Scientist: A methionine at the very tip of the chain marks one edge of this site on the phosphocarrier protein HPr from Hungatella. The target sequence is: MQMARTRLLEDLHARPAIRFSKICSGFQSEVKIITENGSVLDGKNFIELLGKYAKKGQEIIVISEGKDEREALQAAMAFLKGE

The starting minibinder, 67 residues long, is: QNFRRFFRGSKERIAEALASILRRRARARSGEELRRVEREGLATLLSLAETPEEAEKLRQQFRALVQ

Here is the predicted structure of the unmutated complex.
Amino acid sequence: MQMARTRLLEDLHARPAIRFSKICSGFQSEVKIITENGSVLDGKNFIELLGKYAKKGQEIIVISEGKDEREALQAAMAFLKGE
Amino acid sequence: QNFRRFFRGSKERIAEALASILRRRARARSGEELRRVEREGLATLLSLAETPEEAEKLRQQFRALVQ
């Protein structure tokens, strides 16, 4: 299990949510997003992300768990940080 | 109730504990309250660890998260 915290640069909604879910879906590991309001979201499920999206300026925690968890976290964080 | 025997269960409980910590951090109104949230949150996370090695890893990861 790997984890990291970041503050969102933009709403994780619409196009960003779809792109994020596609990145996460490229890994075997589970990827979860924890929002400031206490929701735990599946990073591979863009429908869930659209429904309970995290907003610009909120802190989130990203958790990865599985065979490629380090790579999954690194890719997820790079996307969220605009890299 | 021995949730330590359910590996998937303990990882989900860790995620839920982190969710509670993040919610409480967002509500903290002082530095003292923030430190209390973090201290209590760490204690909860460590209680979910199944081995001393997992506990040490969680401690290091949590300290990095709250910096």

Colleague: Its first and third helices lie against the target's strands. All structures and outcomes here come from computer prediction, and real binding may differ.

Scientist: Binder Lys11 touches target Met1 and forms a salt bridge with target Glu65, while binder Ile14 grazes Met1. Would you expect Lys11Arg with Ile14Thr to destabilise the complex?

Colleague: Yes, likely by a lot. The model cannot place this mutant reliably. Arginine keeps the charge but changes the shape, and threonine is smaller and more polar than isoleucine; either could be responsible.

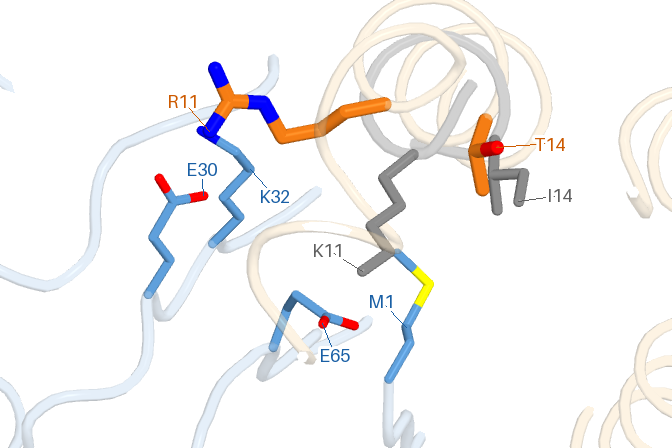
Lys11Arg and Ile14Thr near target Met1 and Glu65, with old side chains gray, new ones orange and target residues blue. Each close-up shows one of several predicted models, with close polar atoms joined by dashes; the discussion ignores those that don't recur across predictions.

Scientist: Binder Phe6 has no lasting contact, and Ala15 brushes target Ile34, Val40 and Ile63. What's the predicted effect of Phe6Leu with Ala15Val?

Colleague: Positive, and this becomes the parent sequence. Val15 packs against all three plus target Lys32, which Leu6 just reaches. Valine plausibly fills the hydrophobic patch better, though the pair doesn't separate the contributions.

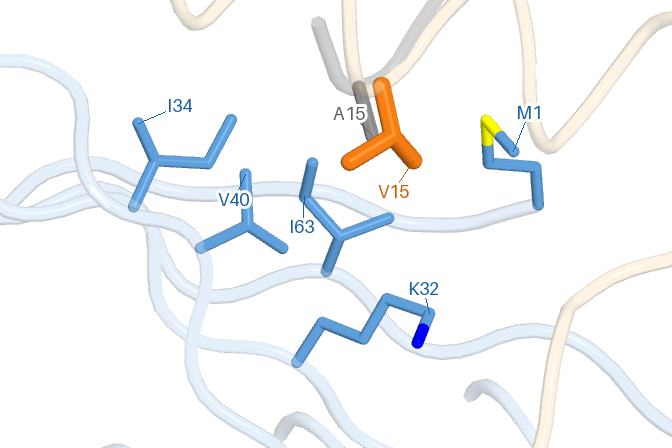
Ala15Val with target Lys32, Ile34, Val40 and Ile63.

Scientist: Binder Leu65 rests on target Met3, Ala4, Arg5 and Ile61, with a backbone hydrogen bond to that arginine. Is complex formation favoured or disfavoured by Leu65Ile?

Colleague: Neither, in the prediction, so leucine stays. Isoleucine keeps Met3, Ile61 and the hydrogen bond, which may be the contacts that matter.

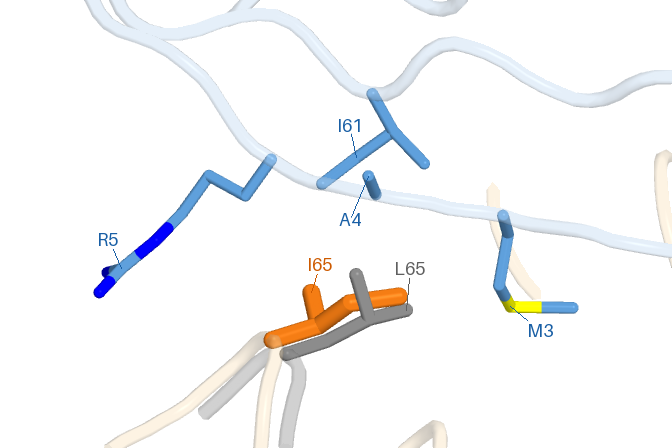
Leu65Ile with target Met3, Ala4, Arg5 and Ile61.

Scientist: Binder Lys57 starts out bonded to target Met1's backbone and paired with Glu69, and Lys11 pairs with Glu65. Do Lys11His and Lys57Phe make the binder less sticky?

Colleague: Yes, much less, the model predicts, with no dependable arrangement. Losing two positive charges near target glutamates could explain it, but neither mutation is isolated.

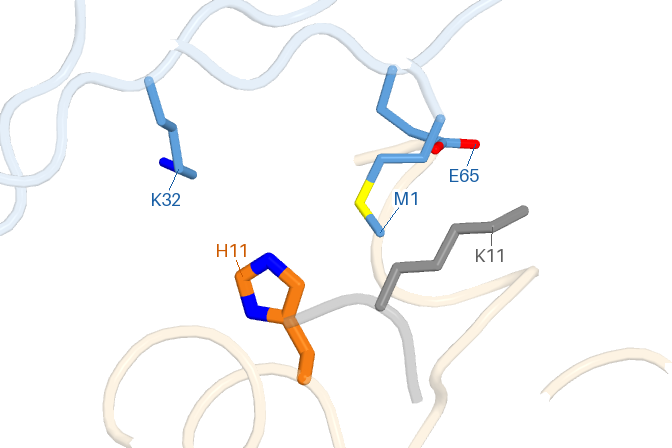
Lys11His with target Met1, Lys32 and Glu65.

Scientist: Binder Leu58 only skims target Met3. What would you expect Leu58Ile to do to binding strength?

Colleague: Probably weaken it greatly. Ile58 has no steady contact, and binder Phe7 loses target Met1, Glu30 and Ile63. Branching next to the backbone may disturb the binder's own helix packing.

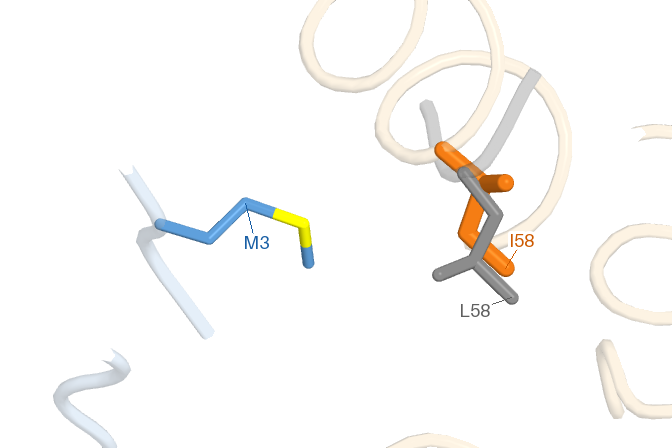
Leu58Ile with target Met3.

Scientist: The binder's last residue, Gln67, just reaches target Arg5. Say whether Gln67Leu raises binding.

Colleague: It doesn't; predicted binding is flat, so glutamine stays. Leu67 makes no regular contact, and binder Gln61 loses its hydrogen bond to target Met1. The chain end seems to contribute little.

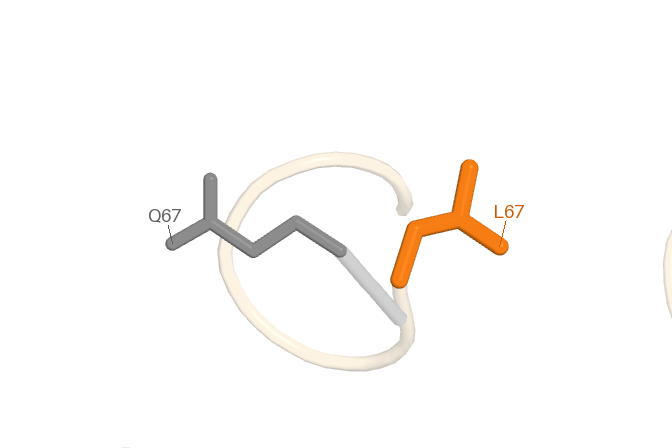
Gln67Leu, with no target residue close enough to draw.

Scientist: Binder Phe7 lies against target Met1, Glu30, Lys32, Ile63 and Glu65, and Lys11 shares Met1 and Glu65. Would Phe7Trp with Lys11Glu destabilise the complex?

Colleague: Yes, severe destabilisation is likely, and no credible pose emerges. Glu11 would face a like charge in Glu65, and tryptophan might crowd its neighbours. Either may contribute.

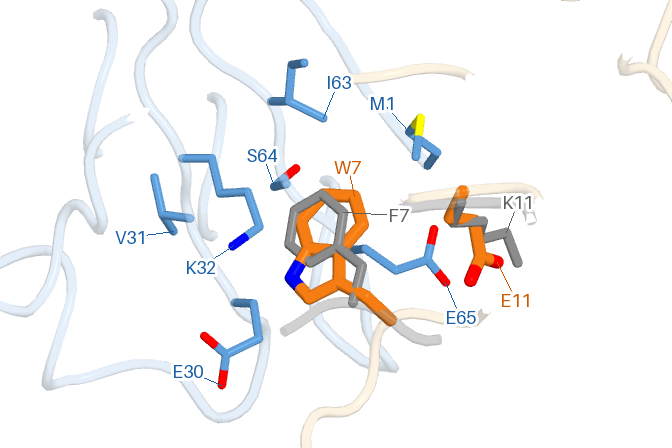
Phe7Trp and Lys11Glu with target Met1, Glu30, Lys32, Ile63 and Glu65.

Scientist: Binder Ala19 sits against target Gly38. What's the effect of Ala19Tyr on binding?

Colleague: Strongly negative, as modelled, with the binder's position left uncertain. The helix passes close to the target's backbone here, probably leaving no room for a ring.

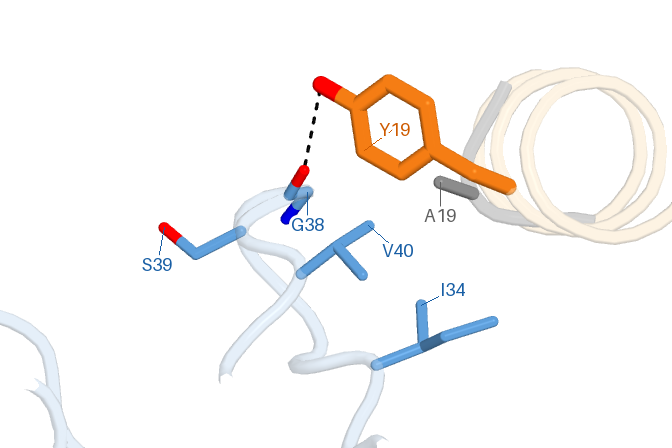
Ala19Tyr with target Ile34, Gly38, Ser39 and Val40.

Scientist: Is complex formation favoured by Lys11Gln alone, replacing the lysine that meets target Met1 and Glu65?

Colleague: Heavily disfavoured, by prediction, and the model finds no convincing fit. Glutamine is shorter and uncharged. Since this is the only mutation, something about lysine itself seems important.

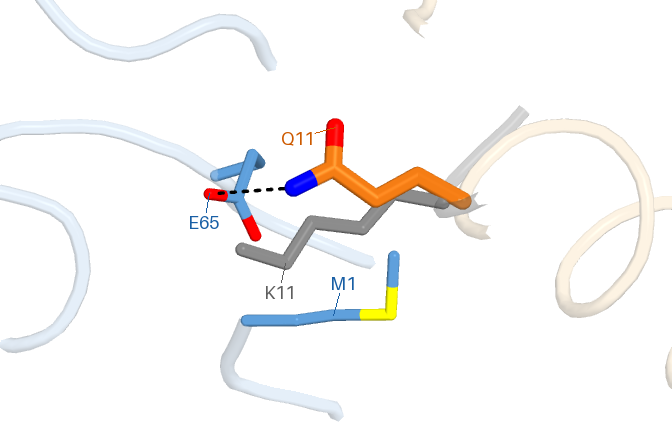
Lys11Gln with target Met1 and Glu65.

Scientist: Binder Leu22 packs against target Ile34 and Ile61, and Leu58 grazes Met3. With Leu22Tyr and Leu58Tyr, does the binder become less sticky?

Colleague: Yes, far less is expected. No trustworthy complex appears. The rings may be too large, but position 58 is already sensitive, so Tyr22 cannot be judged separately.

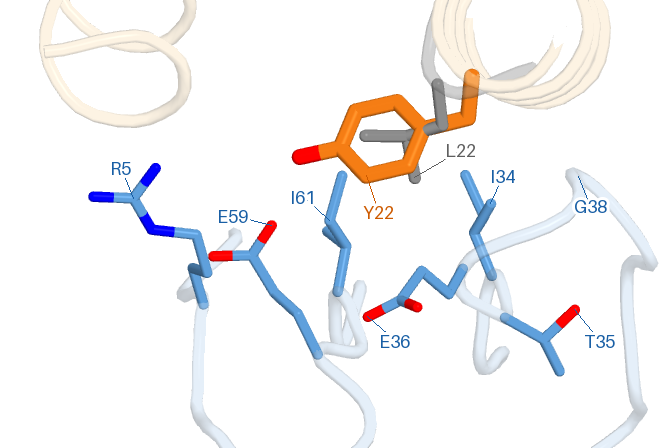
Leu22Tyr with target Ile34, Glu36, Glu59 and Ile61.

Scientist: The binder's own Arg5 forms a salt bridge with target Glu30 and a backbone hydrogen bond to Lys32. What should Arg5Gly do to binding strength?

Colleague: Probably strengthen it, making this the new parent sequence. Gly5 makes backbone hydrogen bonds to both Glu30 and Lys32, and binder Phe7 gains target Ser64. The salt bridge goes, as do those from binder Arg4 to Glu48 and Lys11 to Glu65. Glycine's flexibility may let the loop settle along the strand.

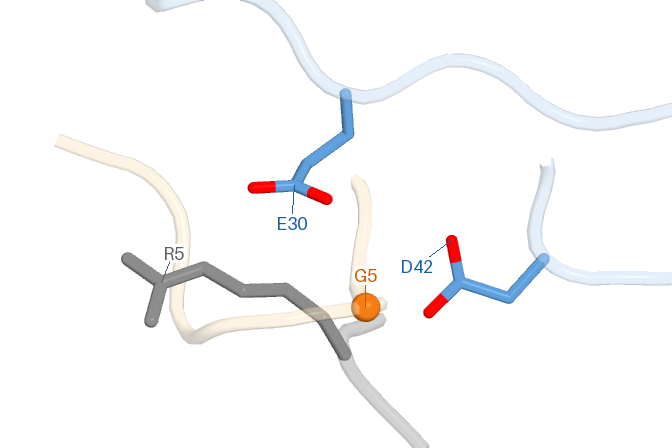
Arg5Gly with target Glu30 and Asp42.

Scientist: Binder Ser20 has no consistent target contact. Say whether Ser20Glu raises binding.

Colleague: It doesn't; computed binding is about level, and serine remains. Glu20 also stays clear of the target, presumably facing solvent.

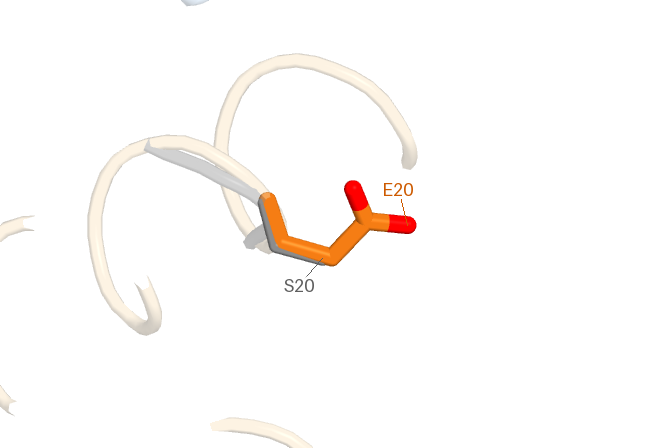
Ser20Glu, with no target residue near enough to show.

Scientist: Binder Lys11 now touches target Met1 and Glu65 without a salt bridge. Would Lys11Ala destabilise the complex?

Colleague: Yes, the predicted loss is large. Alanine still touches Glu65 but loses Met1. Charge pairing alone seems insufficient to explain this position; lysine's long, slender chain probably matters too.

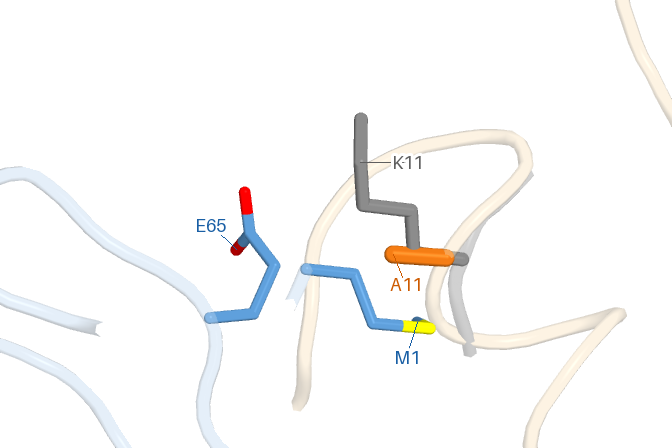
Lys11Ala with target Met1 and Glu65.

Scientist: Binder Leu22 still lies on target Ile34 and Ile61. How does Leu22His affect predicted binding?

Colleague: Positively, and it becomes the parent sequence. His22 keeps both isoleucines, packs against target Glu59 and hydrogen-bonds to its backbone. A compact polar ring may suit this rim of the hydrophobic patch. Elsewhere, Lys11 regains its salt bridge, while Gly5 loses its bond to Lys32 and Phe7 loses Ile63 and Ser64.

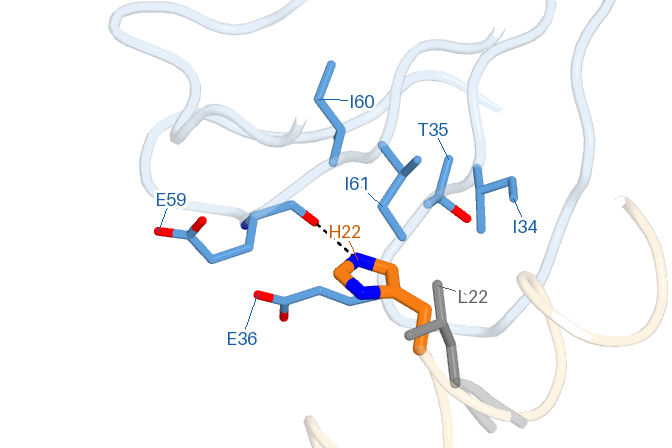
Leu22His with target Ile34, Glu59 and Ile61.

Scientist: Binder Lys57 now only brushes target Met1 and Gln2. Is complex formation favoured or disfavoured by Lys57Arg?

Colleague: Neither, according to the model, so lysine is kept. Arg57 makes no lasting contact, suggesting those light touches add little.

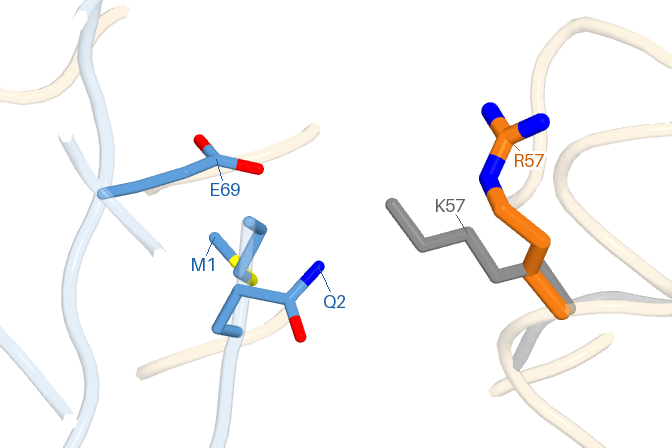
Lys57Arg with target Met1, Gln2 and Glu69.

Scientist: Binder Leu6 has no steady contact. Does reverting it with Leu6Phe make the binder less sticky?

Colleague: No, it is predicted to be about equally sticky, and leucine stays. Phe6 merely skims target Glu30 and Lys32. That points to Ala15Val as the source of the earlier gain, although the surrounding sequence has since changed.

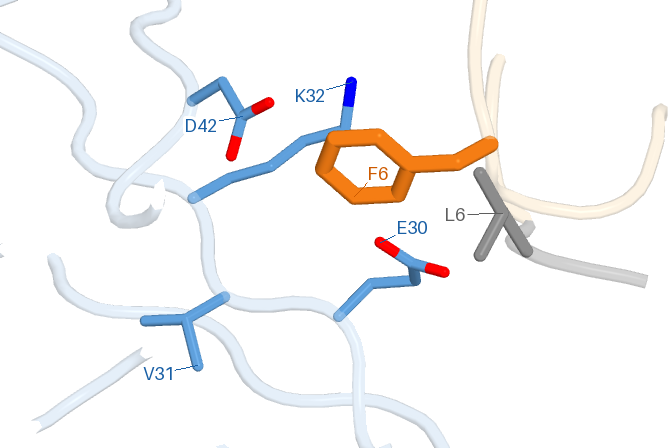
Leu6Phe with target Glu30 and Lys32.

Scientist: Which design comes out best overall?

Colleague: The one carrying Arg5Gly, Phe6Leu, Ala15Val and Leu22His. Its predicted binding is far better than the start's, and its interface is modelled with confidence: QNFRGLFRGSKERIVEALASIHRRRARARSGEELRRVEREGLATLLSLAETPEEAEKLRQQFRALVQ

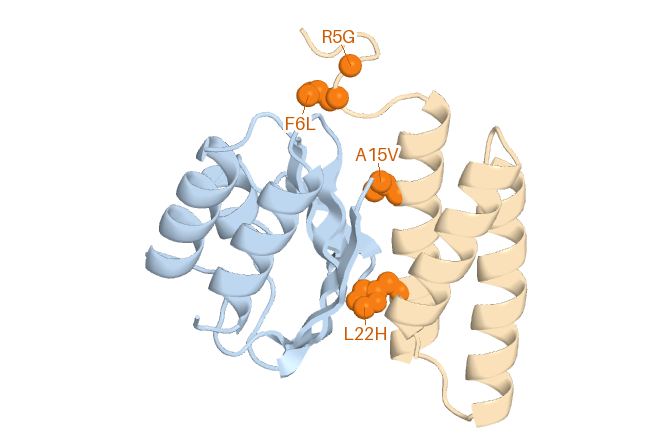
The final complex, with the target pale blue, the binder pale orange and side chains that differ from the start as orange spheres.

Scientist: What does this target want from a binder?

Colleague: The predictions favour hydrophobic cover over its strands: binder Val15 on target Val40 and Ile63, Leu18 on Met3, and leucine or isoleucine at 65 on Met3 and Ile61. At the edges, they favour Lys11 against Met1 and Glu65, with Phe7 nearby, histidine at 22 bonding to Glu59's backbone, and flexible glycine at 5. Binder positions 6, 20, 57 and 67 tolerate the single swaps tried.

The predictions argue against bulk at 19, where alanine meets target Gly38, and against replacing binder Leu58 or Lys11. Every mutant lacking that lysine fares much worse.